# Interface chemistry of a minibinder designed against a Legionella oxidoreductase

The target, from a Legionella SDR family NAD(P)-dependent oxidoreductase: MKTLVITGISRGIGLEIARIFLDKDWTVIGTSTSGYSPIKHKNLRTYKLDLAISEHIDAFAKNLPKIDVLINNAAVLLEEWNEEKINMSLLKKTFAINLFGTVELTEKCIPKFNDGAQIINISSGWGAFSSNNSPFQPHYKMSNYLGPVVWNKNQEK

The starting design, a 63-residue minibinder: MLMAEIIIIVQGKDGKEREIARTEMTLEQFREYIEKNGLMVQELPIDDPDIPMINIIITVYEN

Modelled complex:
């Protein structure tokens, strides 16, 4: 039986992905900031995780079983769509959740990866600060940070 | 009209990236697609040992 870890399963894309993997008889470990998920399934465990808090990431990763897929899907859009000017405090928090928290989570999950484990990063510009002709996609840059760490794991004896 | 573009990029063991899919639709079509298919997860190269990382890039734009 394979194990999926996926962030952001309270609604939207993450919720539907969790359903699909559960329907394929995976064990699913999902997170949300509230710890809520509408799914009731014997193979699902849902945990409260705030990616802005390193201590939450540490505790979550330490208690993981071996995993086969990590899906980085958590995104928090804290700004209202109707904002007439940018709230820099909310924007900075959004960056901390989307970029730094995801990188930290992924690095701390690597000791739990089974051989051949995969990382799936979902980047979204929906409602994001950047728009036409200037896309900002924080998860897109993670491949440059995480590739070497994942590859070097397989070189240990 | 709001559009959604979905790009799927795989990264092999050598760190090289390769685009394997690019799809465009209206935002209304995109919402319906997510509800039915979970963002093409069933078509991703899951369990391919030569592909350690998959990036799914979703861009919403006005056309």
């Amino acid at each position: 039986m394979k194990t999926l870890v996926i962030t952001g399963i309270s609604r939207g894309i993450g919720l539907e992905i969790a359903r699909i993997f559960l329907d394929k008889d995976w064990t699913v470990i999902g997170t949300s900031t509230s710890g809520y998920s509408p799914i009731k399934h014997k193979n699902l465990r849902t945990y409260k995780l705030d990616l802005a808090i390193s201590e939450h990431i540490d505790a979550f990763a330490k208690n993981l079983p071996k995993i086969d897929v990590l899906i980085n899907n958590a995104a928090v859009l804290l700004e209202e769509w109707n904002e007439e000017k940018i709230n820099m405090s909310l924007l900075k928090k959004t960056f901390a959740i989307n970029l730094f928290g995801t990188v930290e989570l992924t690095e701390k999950c690597i000791p739990k990866f089974n051989d051949g484990a995969q990382i799936i990063n979902i980047s979204s510009g929906w409602g994001a600060f950047s728009s036409n002709n200037s896309p900002f996609q924080p998860h897109y840059k993670m491949s440059n940070y995480l590739g070497p760490v994942v590859w070097n794991k397989n070189q240990e004896k | 009209m709001l559009m959604a573009e979905i790009i799927i990029i795989v990264q092999g063991k050598d760190g090289k990236e390769r685009e394997i899919a690019r799809t465009e639709m209206t935002l209304e079509q995109f919402r319906e697609y997510i509800e039915k298919n979970g963002l093409m997860v069933q078509e991703l190269p899951i369990d391919d040992p030569d592909i350690p990382m998959i990036n799914i890039i979703i861009t919403v734009y006005e056309n």

The site comprised a target strand running from Gln118 to Trp126 and a neighbouring, largely hydrophobic surface formed by Ile13, Ile17, Ile20, Phe21 and Trp26. In the starting design, the binder's third strand paired with this target strand, while its helix and the following loop lay against the hydrophobic surface. All structures and effects on binding were computed rather than measured.

## 1. Candidate I58H

Binder Ile58, in the third strand, made backbone hydrogen bonds with target Ser123 and Gly125. For the I58H candidate, binding was expected to be far weaker than that of the starting design. The variant could not be placed reliably on the target. Histidine can form the same backbone bonds, so the cost may have come from losing a hydrophobic, β-branched side chain suited to a strand.

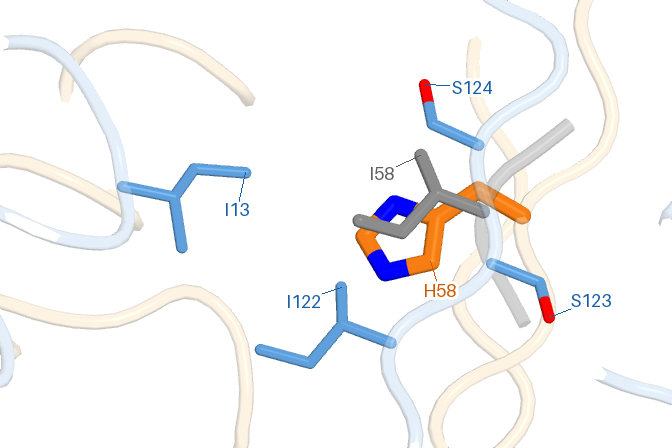
I58H laid onto the earlier design's pose, with the old side chain in gray, the new one in orange, and target Ile13, Ile122, Ser123 and Ser124 in blue. Each close-up shows one of several predicted models, with close polar atoms joined by dashes; the text follows the consensus of the predictions, so the two can differ.

## 2. Candidate L27F, G38S, I46R

In the binder's loop, Ile46 rested against target Trp26, and Gly38 grazed target Glu16, Ile17 and Ile20; Leu27, in the binder's helix, had no persistent contact. With these mutations, the modelled binder appeared to bind less tightly than the starting design. Arg46 lay against target Phe21 and Trp26, while binder Val41 lost Phe21. A charge on this aromatic surface may have been costly, although no mutation was isolated.

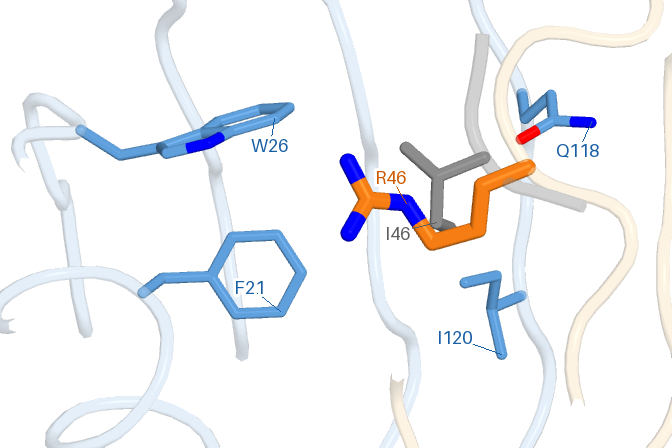
I46R beside target Phe21, Trp26, Gln118 and Ile120.

## 3. Candidate L39F

Binder loop residue Leu39 sat against target Ile13 and Ile122. With L39F, predicted affinity roughly matched that of the starting design, which was retained. Phe39 kept both partners, although binder Gln42 lost target Ile20. The patch seemed to accept a larger hydrophobic group without rewarding it.

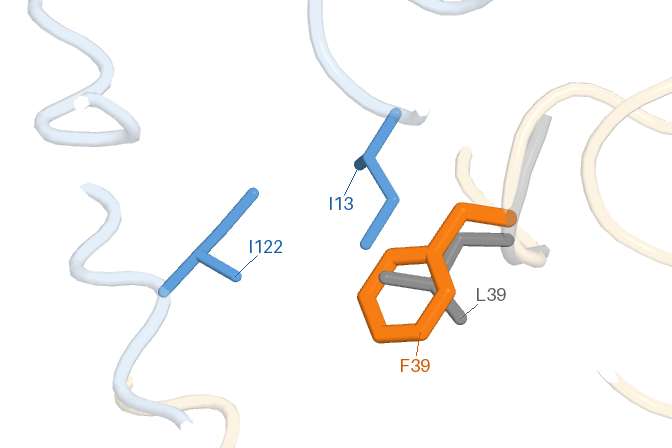
L39F with target Ile13 and Ile122.

## 4. Candidate N37T, I46V, P52V

Asn37, in the binder's helix, brushed target Ile20; binder Ile46 met target Trp26; and Pro52, opening the binder's third strand, bonded to the backbone of target Ile119. Put simply, these mutations were predicted to make the binder stick less tightly than the starting design. The pose shifted, Val52 added contact with target Asn152, and Val46 exchanged Trp26 for a backbone hydrogen bond to target Gln118. Valine may have been too short to reach the aromatic surface, but the effects could not be separated.

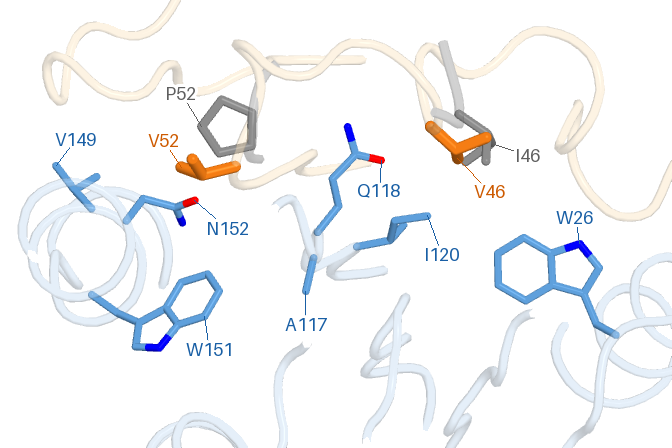
P52V and I46V among target residues including Trp26, Gln118, Trp151 and Asn152.

## 5. Candidate I54V, V60E, Y61L

Along the binder's third strand, Ile54 paired with target Ile119 and Asn121 and leaned on Ile120, Val60 met target Trp126, and Tyr61 had no lasting partner. The computed interaction lost much of its strength against the starting design. In a shifted pose, Val54 kept the backbone bonds but lost Ile120, and Glu60 left Trp126, only skimming target Phe129. Removing hydrophobic support from the paired strand probably contributed.

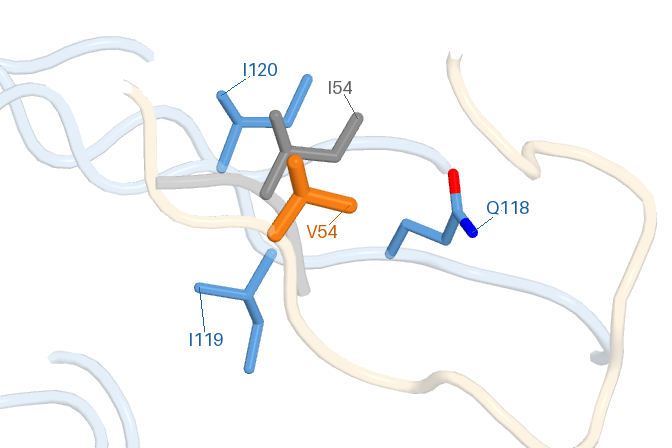
I54V opposite target Gln118, Ile119 and Ile120.

## 6. Candidate E17W, E62D

Glu17, in the binder's second strand, hydrogen-bonded to target Ser143, whereas Glu62, in its third, made no stable contact. Binding of this candidate was expected to be weaker than the starting design's. Trp17 lost the bond and only brushed target Asn144. Trading a polar contact for a large ring with little to bury against was a plausible cause, though E62D may have shared in it.

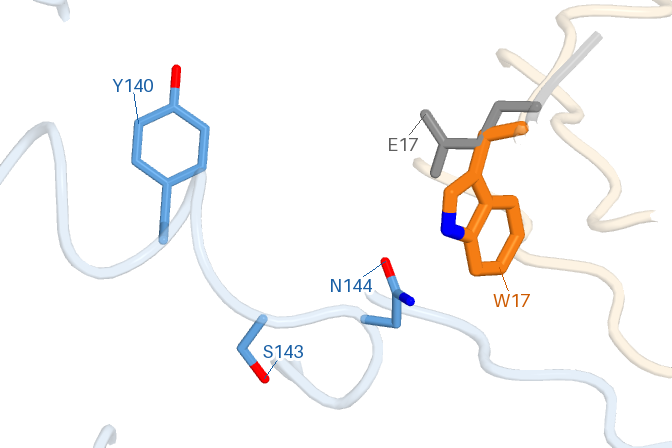
E17W near target Tyr140, Ser143 and Asn144.

## 7. Candidate L39W, P52M

Binder Leu39 contacted target Ile13 and Ile122, and binder Pro52 paired with target Ile119. With both replaced, the binder was predicted to hold the target less tightly than the starting design did. Met52 kept the pairing and reached target Trp151 and Asn154, but Trp39 had no consistent contact. Since phenylalanine had been tolerated, tryptophan may have exceeded the space available there.

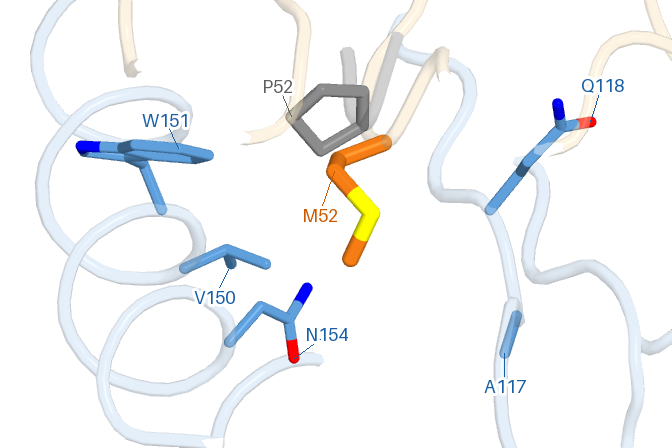
P52M with target Ala117, Gln118, Val150, Trp151 and Asn154.

## 8. Candidate I9P, L27M

Neither Ile9, in the binder's first strand, nor Leu27, in its helix, engaged the target consistently. Predicted affinity fell sharply relative to the starting design, and no dependable pose emerged. Proline lacks an amide hydrogen and constrains the backbone, so it may have disrupted the binder's own sheet.

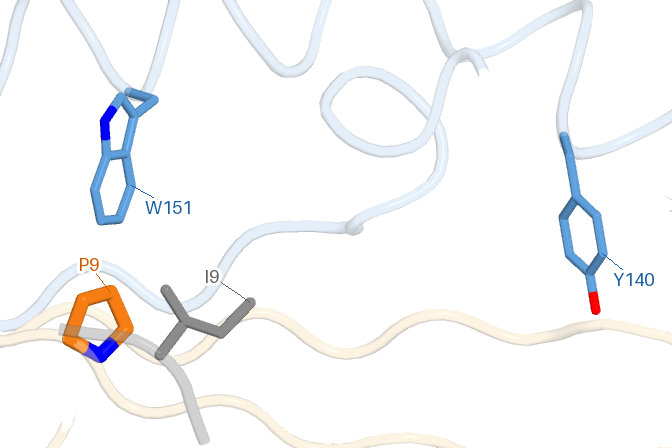
I9P with target Tyr140 and Trp151.

## 9. Candidate Q42Y, I46L, P52V

Binder loop residues Gln42 and Ile46 touched target Ile20 and Trp26, respectively, and binder Pro52 paired with target Ile119. In short, the mutations were predicted to make the binder stick more tightly, and this candidate became the best design so far.

The pose shifted: Tyr42 lay against target Lys24, Leu46 met target Phe21, and Val52 preserved the pairing, while the salt bridge from binder Asp47 to target Lys2 was lost. Tyrosine and leucine may have fitted the target's helical face better, and valine generally suits strands. However, P52V had also appeared in candidate 4, and no mutation could be credited alone.

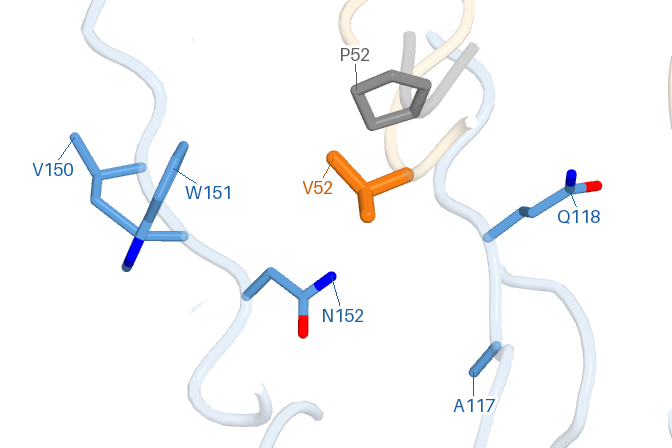
P52V beside target Ala117, Gln118, Val150, Trp151 and Asn152.

## 10. Candidate L46V, E62R

Binder Leu46 now rested on target Phe21, while binder Glu62 still had no regular partner. The modelled interaction lost considerable strength against the best design so far. Without a trustworthy pose, contacts could not explain this. Valine at binder position 46 may again have lacked reach, although the charge reversal at position 62 could also have mattered.

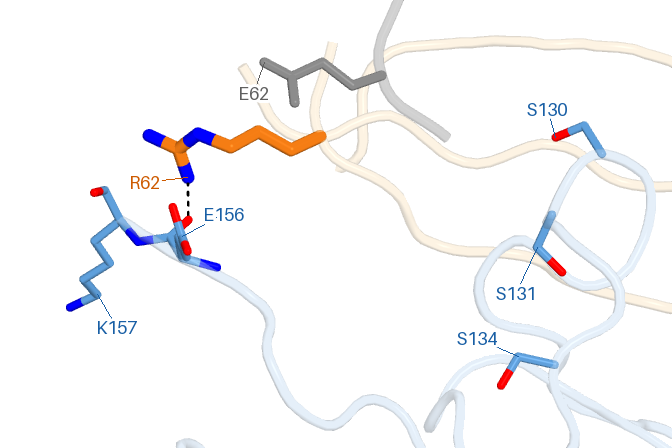
E62R with target Ser130, Ser131, Ser134, Glu156 and Lys157.

## 11. Candidate L2R, I58L

Leu2, in the binder's first strand, contacted target Trp126; binder Ile58 lay against target Ser124 in addition to its backbone pairing. This candidate was expected to bind more weakly than the best design so far. Arg2 lost Trp126, and Leu58 kept the backbone bonds but lost Ser124. Either loss may have loosened this end of the interface.

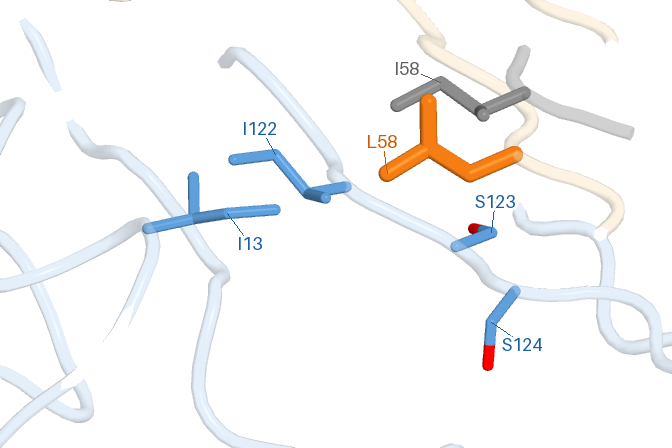
I58L next to target Ile13, Ile122, Ser123 and Ser124.

## 12. Candidate I51F

Binder Ile51, in the loop just before the third strand, made a backbone hydrogen bond to target Gln118. With I51F, the modelled binder appeared to bind far less tightly than the best design so far. The bond persisted, and the contacts offered no explanation. The bulkier ring may have been hard for the loop to accommodate.

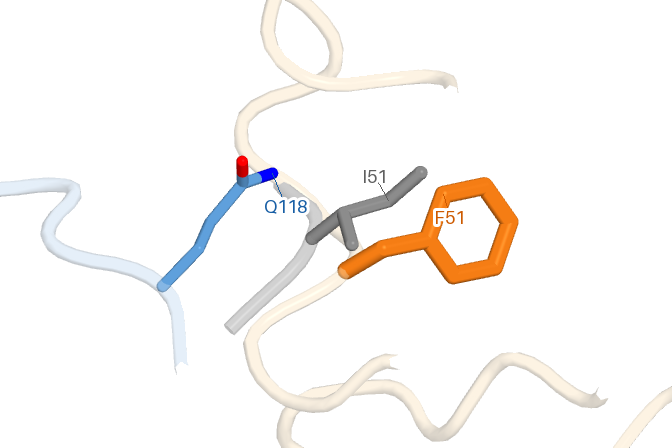
I51F beside target Gln118.

## 13. Candidate A21S, M40K

Ala21, in the binder's second strand, and Met40, in its loop, had no sustained target contact. With both mutations, predicted affinity increased over the best design so far, and both were carried forward. Neither new residue engaged the target, but the pose shifted. Binder Leu27, Phe30 and Ile57 gained target Trp81, Leu78 and His139, respectively, while Phe30 left target Ile13 and binder Val60 lost its backbone bond to target Gly125. The benefit was presumably indirect, perhaps because polar residues suited these positions.

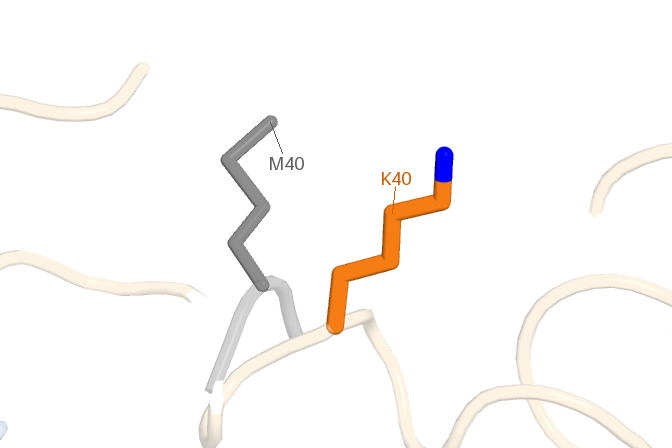
M40K, with no target residue close enough to be drawn.

## 14. Candidate I54L

Binder Ile54 paired with target Ile119 and Asn121, its side chain against target Ile120. Put simply, I54L was predicted to make the binder stick less tightly than the best design so far. Leu54 kept those contacts and added target Gln118, while binder Leu27 lost target Trp81. The local contacts did not explain the decline, but together with candidate 5 it suggested that both the size and the branching of isoleucine mattered.

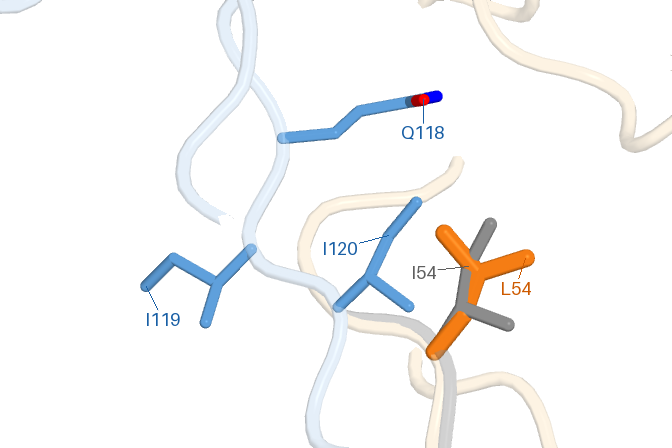
I54L with target Gln118, Ile119 and Ile120, the old binder laid onto the new pose.

## 15. Candidate N37T

Binder Asn37 made only glancing contact with target Ile20. The computed interaction of the N37T candidate gained strength over the best design so far, and the mutation was kept. Thr37 still only grazed Ile20. Binder Val60 regained its backbone bond to target Gly125, while binder Leu27, Phe30 and Leu39 lost target Trp81, Leu78 and Ile122, respectively. Fuller strand pairing may have outweighed those losses. In candidate 4, the accompanying mutations or the different background had apparently hidden any benefit.

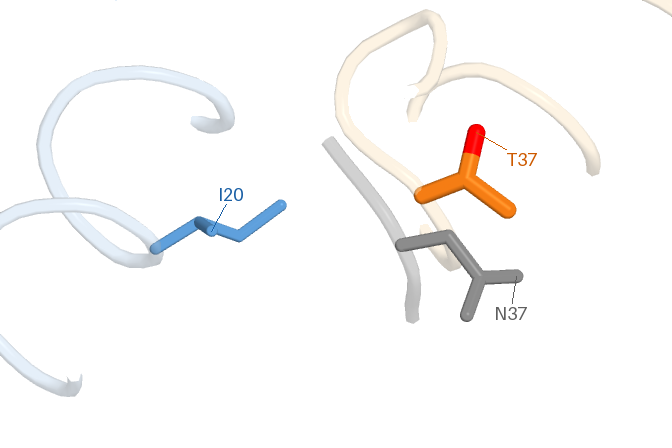
N37T near target Ile20.

## 16. Candidate D14E, E17I, L46K

Binder loop residue Asp14 and strand residue Glu17 lightly touched target Lys153 and Ser143, respectively; binder Leu46 met target Phe21 and made a backbone bond to target Gln118. Binding was expected to be far weaker than for the best design so far. Glu14 brushed target Trp151, and Ile17 had no stable partner. Lys46 kept leucine's contacts and added target Trp26 and Val69, but binder Val60 lost its bond to target Gly125. As with arginine, a charge on this nonpolar patch may have cost more than the added contacts returned, though L46K was not tested alone.

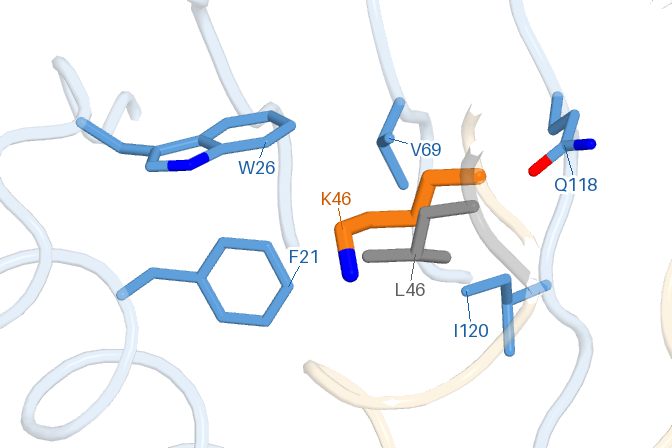
L46K among target Phe21, Trp26, Val69, Gln118 and Ile120.

## 17. Candidate L46H

Binder Leu46, in contact with target Phe21 and Gln118, was here replaced alone. With L46H, the modelled binder appeared to bind less tightly than the best design so far. His46 lost both interactions and merely skimmed target Lys2 and Gln118, although binder Glu17 recovered its bond to target Ser143. The polar ring probably suited the aromatic patch less well than leucine.

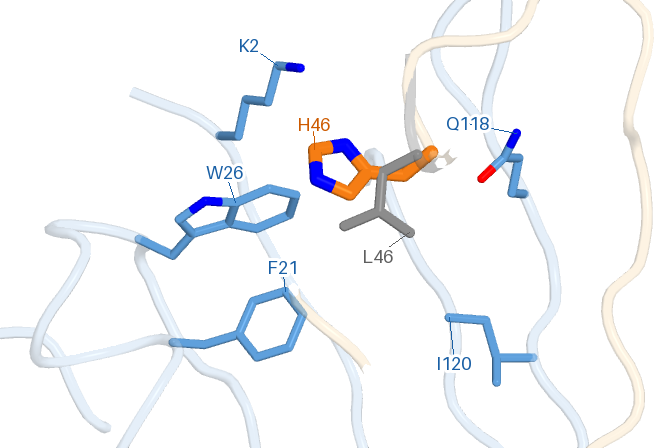
L46H with target Lys2, Phe21, Trp26, Gln118 and Ile120.

## The final design and the target's preferences

Candidate 15 was the best overall, with predicted binding far stronger than at the start. It carried A21S, N37T, M40K, Q42Y, I46L and P52V, and its interface was modelled with confidence.

The final sequence: MLMAEIIIIVQGKDGKEREISRTEMTLEQFREYIEKTGLKVYELPLDDPDIVMINIIITVYEN

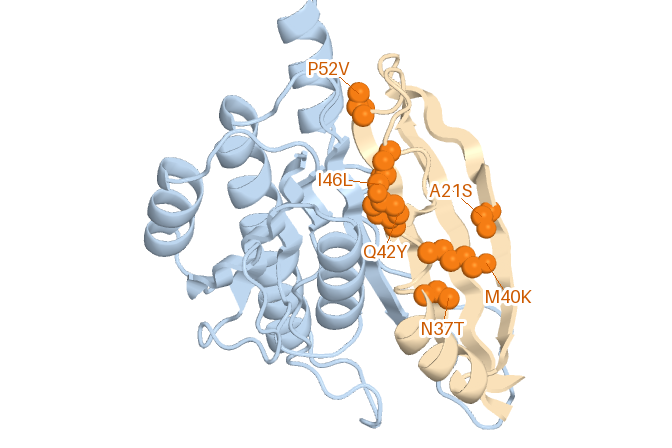
The final complex, with the target in pale blue, the binder in pale orange and side chains that differ from the start as orange spheres.

The predictions favored a binder strand, from Val52 to Val60, paired with the target backbone from Ile119 to Gly125 and supported by β-branched hydrophobic side chains: Ile54 on target Ile120, Ile56 on target Ile120 and Ile122, Ile58 on target Ser124, and Val60, joined by binder Leu2, on target Trp126. The preceding loop held target Gln118 through backbone bonds and covered the hydrophobic face, with Leu46 on target Phe21, Val41 on target Ile17 and Phe21, and Tyr42 across target Ile20, Phe21, Lys24 and Trp26. Leucine or phenylalanine served at binder position 39, against target Ile13. At the binder's periphery, Thr37 was favored, as were Ser21 and Lys40 together.

Single mutations argued against histidine at binder positions 46 and 58, phenylalanine at 51 and leucine at 54. Less certainly, combined mutations argued against valine at 46, charges at 2, 46 and 60, tryptophan at 39 and proline within the first strand. Overall, the predictions favored continuous strand pairing and well-fitted nonpolar side chains over added bulk or additional contacts alone.